The target was the bacterial divalent-cation tolerance protein CutA.

Target sequence: MTNGGPALVVLVTVPSDAQAVELGQRLVDERLAACVNVVPGITSIFMWEGRREEAAETLLLIKTRREGYPALQQRILELHPYSVPEILALAVVEGSPAYLQWVRDSVPVEGR

Starting minibinder: RNMSPEAKAIDVIEQRAVALIEAGPGADQAEVAEVLRLIREMRARIRGQTKYELLYDLLSKFERRLEAQ

In silico complex, binder last:
Amino acid sequence: MTNGGPALVVLVTVPSDAQAVELGQRLVDERLAACVNVVPGITSIFMWEGRREEAAETLLLIKTRREGYPALQQRILELHPYSVPEILALAVVEGSPAYLQWVRDSVPVEGR
Amino acid sequence: RNMSPEAKAIDVIEQRAVALIEAGPGADQAEVAEVLRLIREMRARIRGQTKYELLYDLLSKFERRLEAQ
């Protein structure tokens, strides 16, 4: 098991800016994320139960470490208002060393 | 994107609360009173339920902000 798995950017959508801020604050306070960017004003277009839907939503860009991802995902699933929430993790292939180290330091993982 | 009736109701309460907070001192005081009533009722209904933990905290913040106006 590696201590140096890549930093992750996790994409999550929520119904509103206020819910995004609340979720982001919770994840940072619980040290599941180093940083959360809240991106307002997205339009989500998708098929749901056989119908094309459009919804105004808010996107979170969550910076965390790979070793912490299972706990992060579990917590989002507990808190998210949707039955099928969008949670997608993208590996950071490169980043400034000081920033990447800060991300790791911000998200403690048992024995790591 | 299926939400429970409580989550849908909270979304509506949120929209009304945000509008009042943005209006500030000029907000319609009858609407402030009504939204505060709805917030308090919903908080009581969802209190202690893990599924609503985030929404409970959000409603608590709206309550404090509206009471300060």

All structures and effects described here were predicted by computation, and none was measured in an experiment.

## Candidate 1: position 2

Swapping the binder's Asn2 to His left predicted affinity about the same. This loop residue kept its backbone hydrogen bond to target Ser83, which needs no particular side chain. The new ring rested against target Trp48, but binder Met3 lost contact with target Pro81. The starting design remained the incumbent, the best design so far.

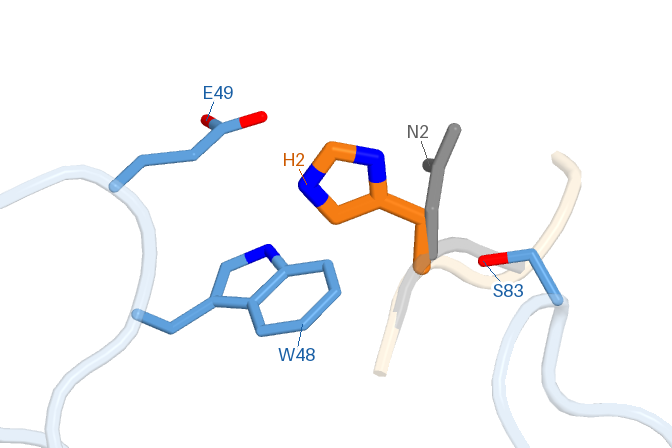
Asn2 to His near target Trp48, Glu49 and Ser83, with the old side chain gray, the new one orange and target residues blue. Only one of the repeated predictions is pictured each time, with dashes for its possible hydrogen bonds; a bond that most other predictions lack is treated as absent in the text.

## Candidate 2: position 26

The swap of Gly26 to Asn was neither favored nor disfavored by the calculation. This binder loop position made no lasting contact with CutA before or after, so the added amide gained no partner there.

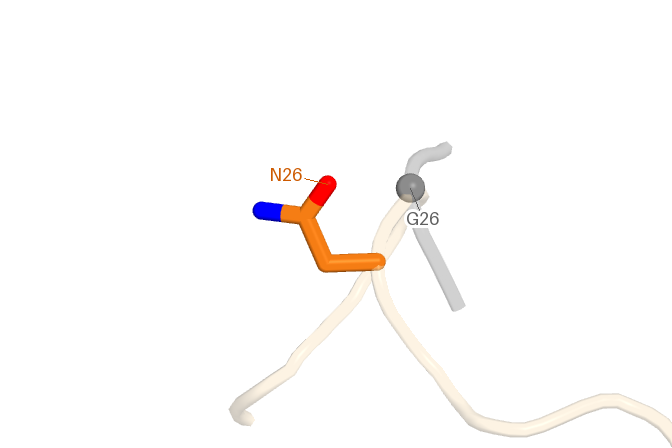
Gly26 to Asn, with no target residue close enough to show.

## Candidate 3: position 12

Changing Val12 to Glu in the binder's first helix made little difference to predicted binding. A hydrophobic side chain became a charged one, but neither engaged the target steadily.

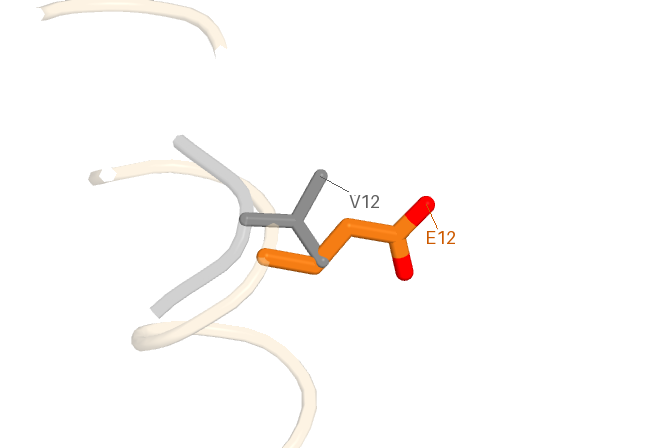
Val12 to Glu, with no target residue in drawing range.

## Candidate 4: position 28

With Asp28 to Ser, the binder was predicted to bind about as well as before. The swap removed a negative charge from a loop site that had no stable target contact in either form, and the incumbent stayed.

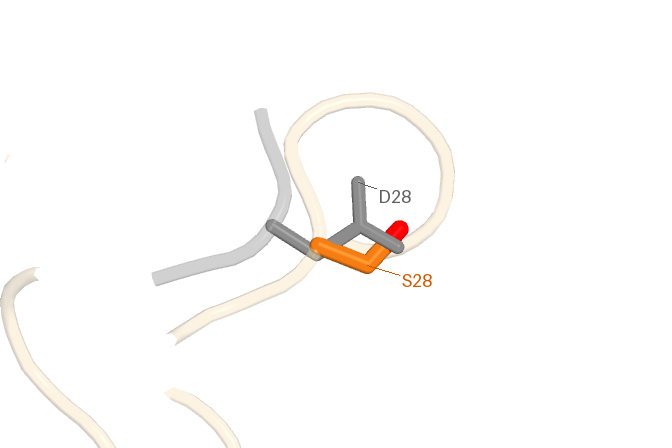
Asp28 to Ser, with no target residue near enough to appear.

## Candidate 5: positions 11 and 61

Together, Asp11 to Lys and Lys61 to His left predicted affinity essentially unchanged. In the first helix, Asp11 had only grazed target Gln19, whereas Lys11 lay against target Pro15 and hydrogen-bonded to its backbone. Binder Arg1 also gained packing against target Glu57.

In the third helix, His61 gave up the lysine's packing and salt bridge with target Glu22 and its hydrogen bond to target Gln25. Gains and losses may have cancelled, but neither swap was tried alone, and neither was kept.

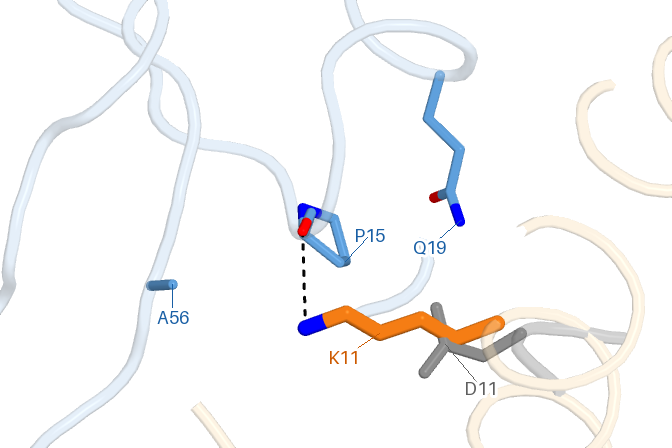
Asp11 to Lys beside target Pro15, Gln19 and Ala56.

## Candidate 6: position 58

The binder carrying Leu58 to His was predicted to bind worse. From the third helix, leucine had packed against target Ala18 and Gln19. The variant could not be placed reliably on CutA, so its contacts were unknown, but a polar ring plausibly suited this patch less than an aliphatic side chain did.

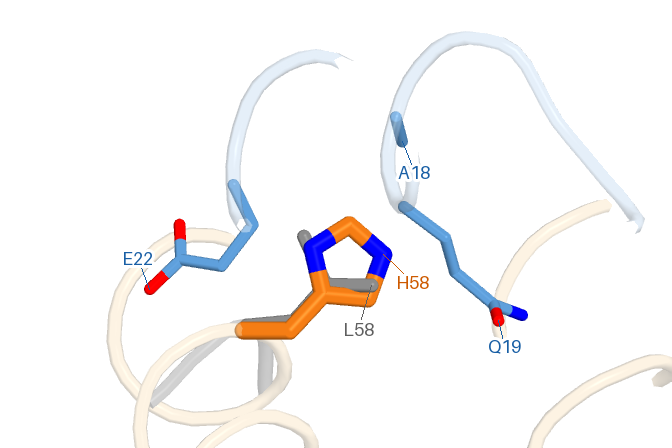
Leu58 to His, overlaid on the incumbent's pose, with target Ala18, Gln19 and Glu22.

## Candidate 7: position 1

The calculation was indifferent to Arg1 to Lys, at the binder's N-terminus. Lysine preserved the packing against target Phe46 and Tyr82 and the salt bridge to target Glu57, against which it now packed too. The bridge to target Glu86 was lost, as was binder Met3's contact with target Pro81, at no evident net cost. Arginine stayed.

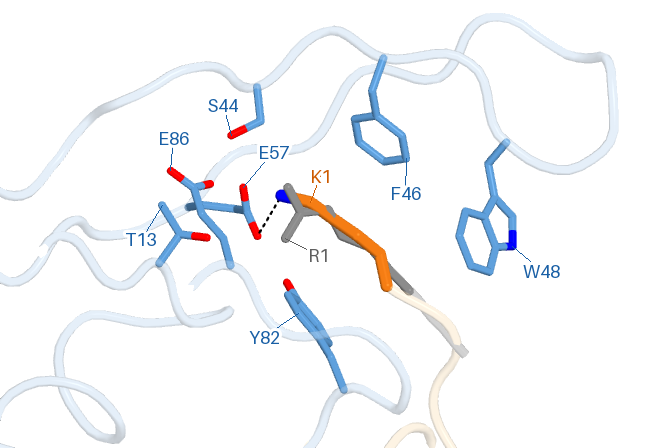
Arg1 to Lys among target residues including Phe46, Glu57, Tyr82 and Glu86.

## Candidate 8: position 57

Predicted affinity hardly moved on changing the binder's Asp57 to Glu. In the third helix, aspartate had formed a salt bridge with target Arg26 while lying near the like-charged target Glu22. The longer acid lost the bridge and stayed near Glu22, suggesting that this bridge contributed little. The swap was not kept.

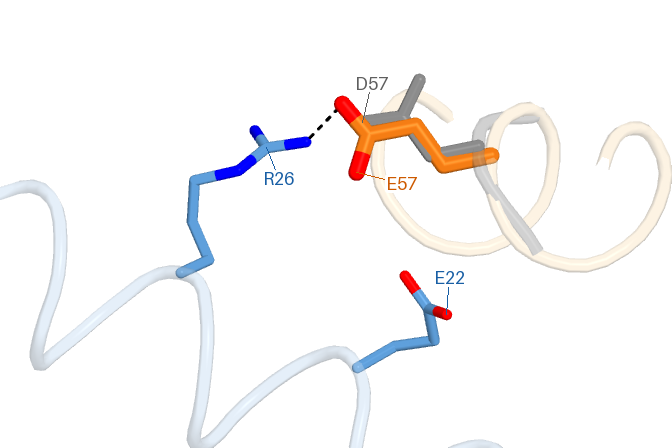
Binder Asp57 to Glu with target Glu22 and Arg26.

## Candidate 9: position 58

Trimming Leu58 to Ala decreased predicted affinity, and the model no longer settled on a dependable binding arrangement. A methyl group probably could not cover target Ala18 and Gln19 as leucine had. Alongside the histidine result, this suggested that the position needed both bulk and hydrophobicity.

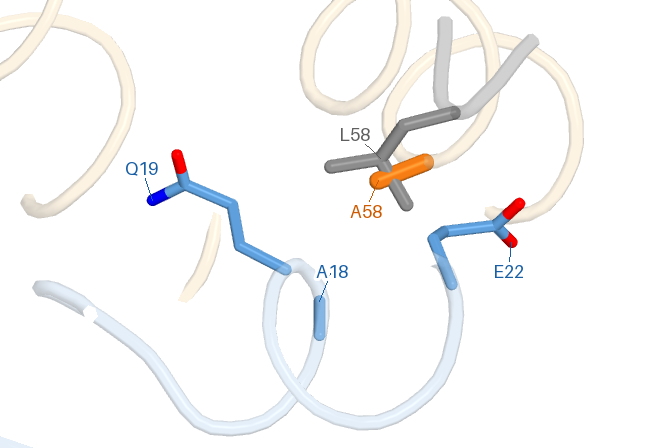
Leu58 to Ala facing target Ala18, Gln19 and Glu22.

## Candidate 10: position 14

With Glu14 to Asp, the binder was predicted to bind far more tightly. Both acids hydrogen-bonded from the first helix to target Ser16 and Gln19, so the contacts alone did not explain the gain. Aspartate is one methylene shorter and may have held its carboxylate in a better position, with less flexibility to lose on binding. This candidate became the incumbent.

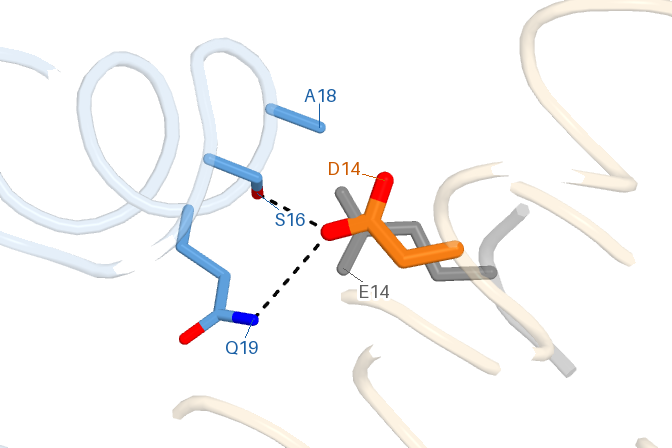
Glu14 to Asp next to target Ser16, Ala18 and Gln19.

## Candidate 11: position 62

The calculation strongly disfavored Phe62 to Leu. The phenylalanine, in the binder's third helix, had rested on target Ala18, and without it no trustworthy complex emerged. The smaller leucine may have failed to reach that residue, or the ring may also have braced the binder's own helices.

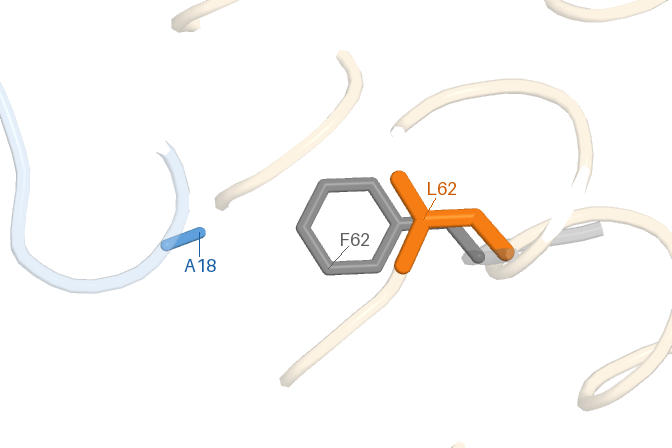
Phe62 to Leu opposite target Ala18.

## Candidate 12: positions 14 and 58

Combining Asp14 to Lys with Leu58 to Trp sharply decreased predicted affinity and left the binder's placement uncertain. The charge reversal may have disrupted the hydrogen bonds to target Ser16 and Gln19, and the large indole may have crowded target Ala18 and Gln19. Either swap, or both, could have been responsible.

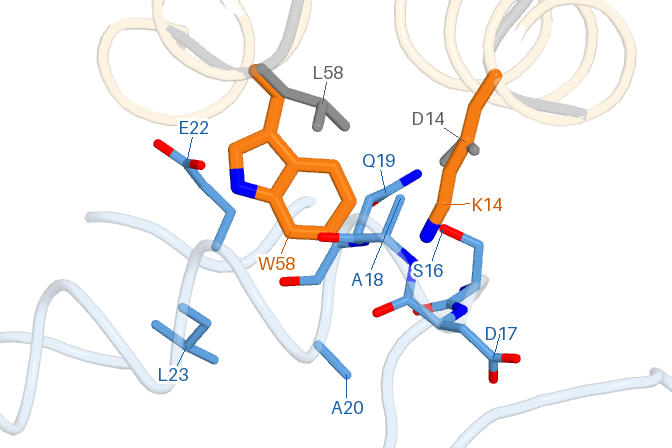
Asp14 to Lys and Leu58 to Trp, overlaid on the incumbent's pose, with target residues including Ser16, Ala18, Gln19 and Glu22.

## Candidate 13: position 1

The Arg1 to Trp variant was predicted to bind more weakly. Tryptophan packed against target Phe46, Glu57 and Tyr82 and hydrogen-bonded to Tyr82, but it could not replace arginine's salt bridges to target Glu57 and Glu86. Since lysine had been tolerated earlier, positive charge seemed more useful here than extra aromatic surface.

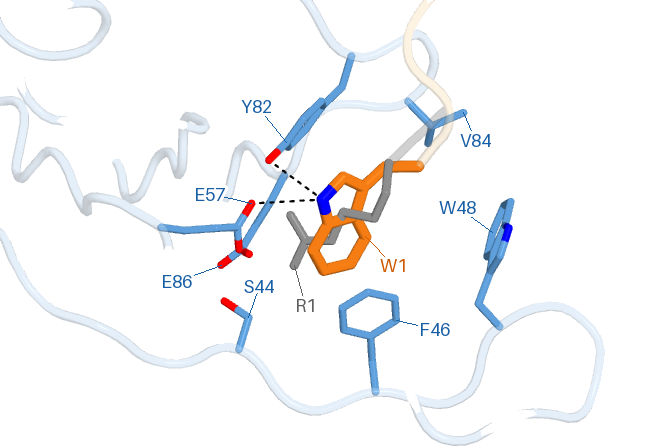
Arg1 to Trp amid target residues including Phe46, Glu57, Tyr82 and Glu86.

## Candidate 14: positions 2 and 11

Pairing Asn2 to His with Asp11 to His increased predicted affinity. His2 leaned on target Trp48, and its backbone kept and added to the hydrogen bonding with target Ser83. His11 packed against target Pro15, whereas aspartate had only brushed that residue and target Ser16 and Gln19.

His2 alone had been neutral, which hinted at position 11, but that comparison preceded Asp14 and could not settle the credit. Both histidines joined Asp14 in the new incumbent.

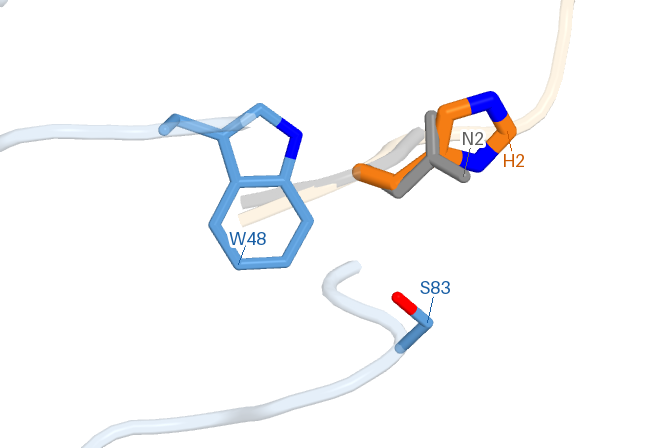
Asn2 to His alongside target Trp48 and Ser83.

## Candidate 15: positions 51 and 55

A candidate with Lys51 to Ile and Leu55 to Ile was predicted to bind much worse. In the incumbent, loop residue Lys51 made only glancing contact with target Glu78, while Leu55 in the third helix sat against target Gln19. The variant gave no reliable complex to inspect. Losing a charge or putting a beta-branched residue in a helix might have hurt, but the effects could not be separated.

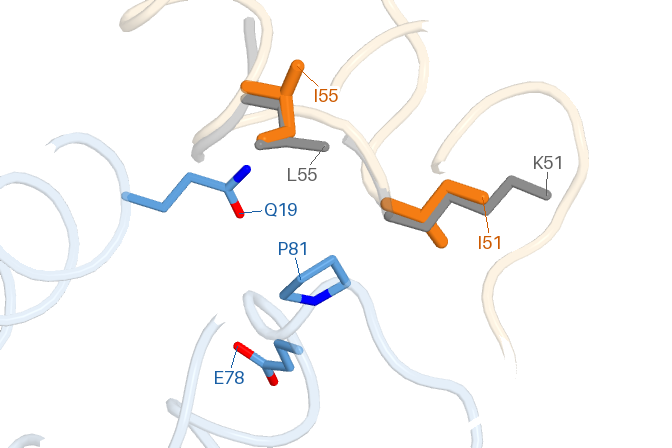
Lys51 to Ile and Leu55 to Ile with target Gln19, Glu78 and Pro81.

## Candidate 16: position 11

Changing His11 to Leu was favored by the calculation. Both side chains packed against target Pro15, so no new partner accounted for the gain. Proline's ring presents a nonpolar surface, which leucine probably matched better than histidine or the original aspartate. The incumbent now carried Leu11 with His2 and Asp14.

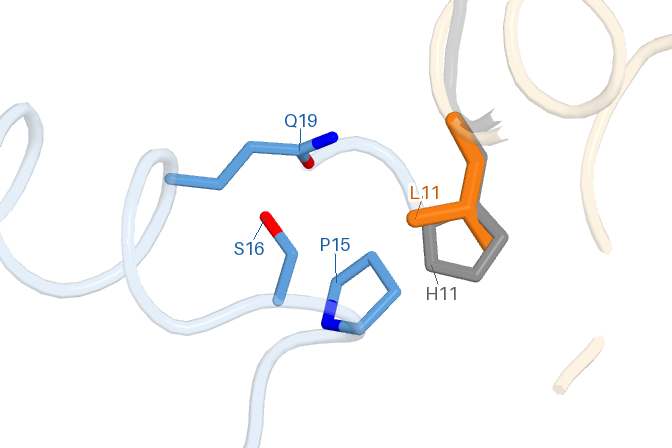
His11 to Leu near target Pro15, Ser16 and Gln19.

## Candidate 17: position 2

Predicted binding held roughly level with His2 to Tyr. Either ring lay against target Trp48, and backbone hydrogen bonding to target Ser83 persisted, with an additional bond for tyrosine. The site appeared to care little which ring it received, and His2 stayed.

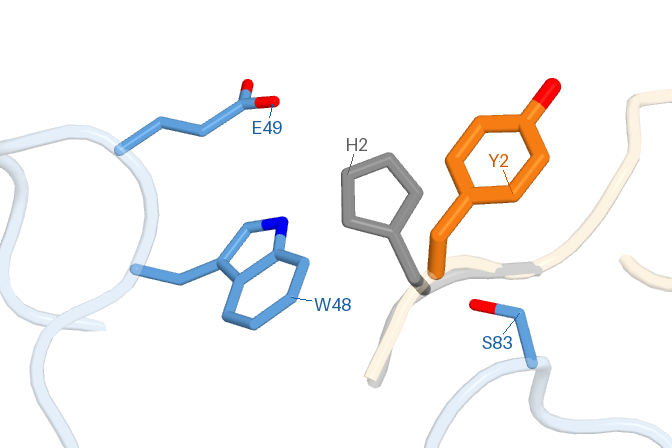
His2 to Tyr beside target Trp48, Glu49 and Ser83.

## Candidate 18: position 14

After the swap of Asp14 to Asn, the binder was predicted to bind far more weakly and could not be positioned with confidence. Asparagine is nearly the same size but neutral, and its amide is a weaker hydrogen-bond acceptor. The interaction with target Ser16 and Gln19 therefore seemed to depend on a carboxylate as well as on short reach. Asp14 was retained.

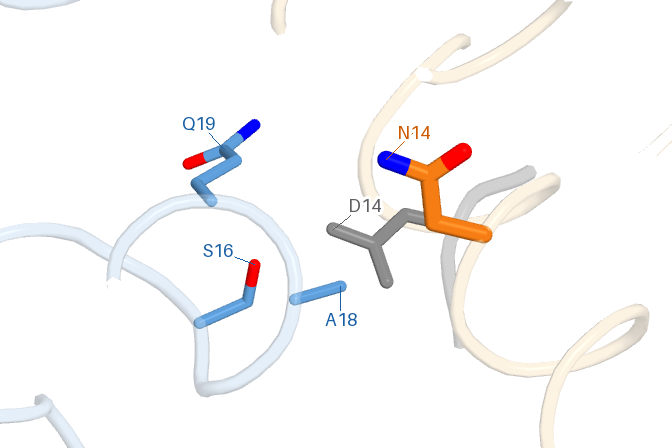
Asp14 to Asn with target Ser16, Ala18 and Gln19.

## What the predictions favored

The best design overall was candidate 16, which carried Asn2 to His, Asp11 to Leu and Glu14 to Asp. Its interface was modelled with confidence, and it was predicted to bind far better than the starting design.

Final sequence: RHMSPEAKAILVIDQRAVALIEAGPGADQAEVAEVLRLIREMRARIRGQTKYELLYDLLSKFERRLEAQ

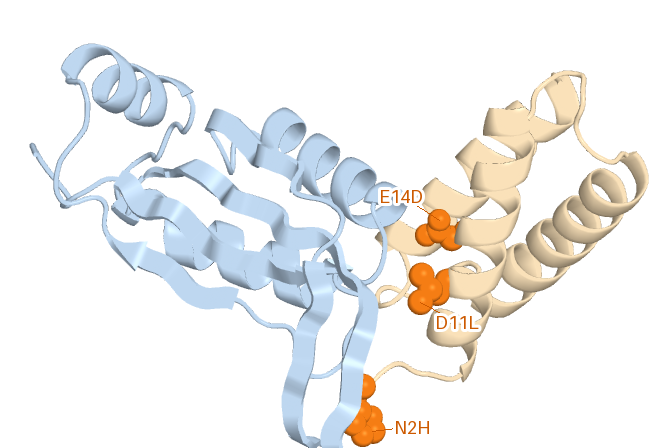
The whole final complex, with the target pale blue, the binder pale orange and side chains that differ from the start as orange spheres.

The predictions were most sensitive around the target stretch from Pro15 to Gln19. They favored a short acid at binder position 14 to hydrogen-bond with target Ser16 and Gln19, and a nonpolar side chain at position 11 against target Pro15. Binder Leu58 and Phe62, which covered target Ala18, were preferred to every replacement tried.

The third helix also placed Leu55 against target Gln19 and Leu54 against target Glu22, Leu23 and Leu79. Salt bridges joined binder Glu53 to target Arg26 and Arg75, and binder Lys61 to target Glu22, although none of these binder residues was varied alone. In the N-terminal loop, position 2 held target Ser83 through its backbone and tolerated Asn, His or Tyr. Position 1 appeared to prefer a positive charge, though in the final model Arg1 retained only its packing against target Phe46.

The calculations argued against lengthening or neutralizing Asp14, shrinking Leu58 or making it polar, reducing Phe62 to leucine, and putting tryptophan at position 1. They also disfavored Lys14 paired with Trp58, and Ile51 paired with Ile55. Swaps away from the interface brought no predicted gain, whereas the favored ones adjusted the length and polarity of side chains already facing CutA.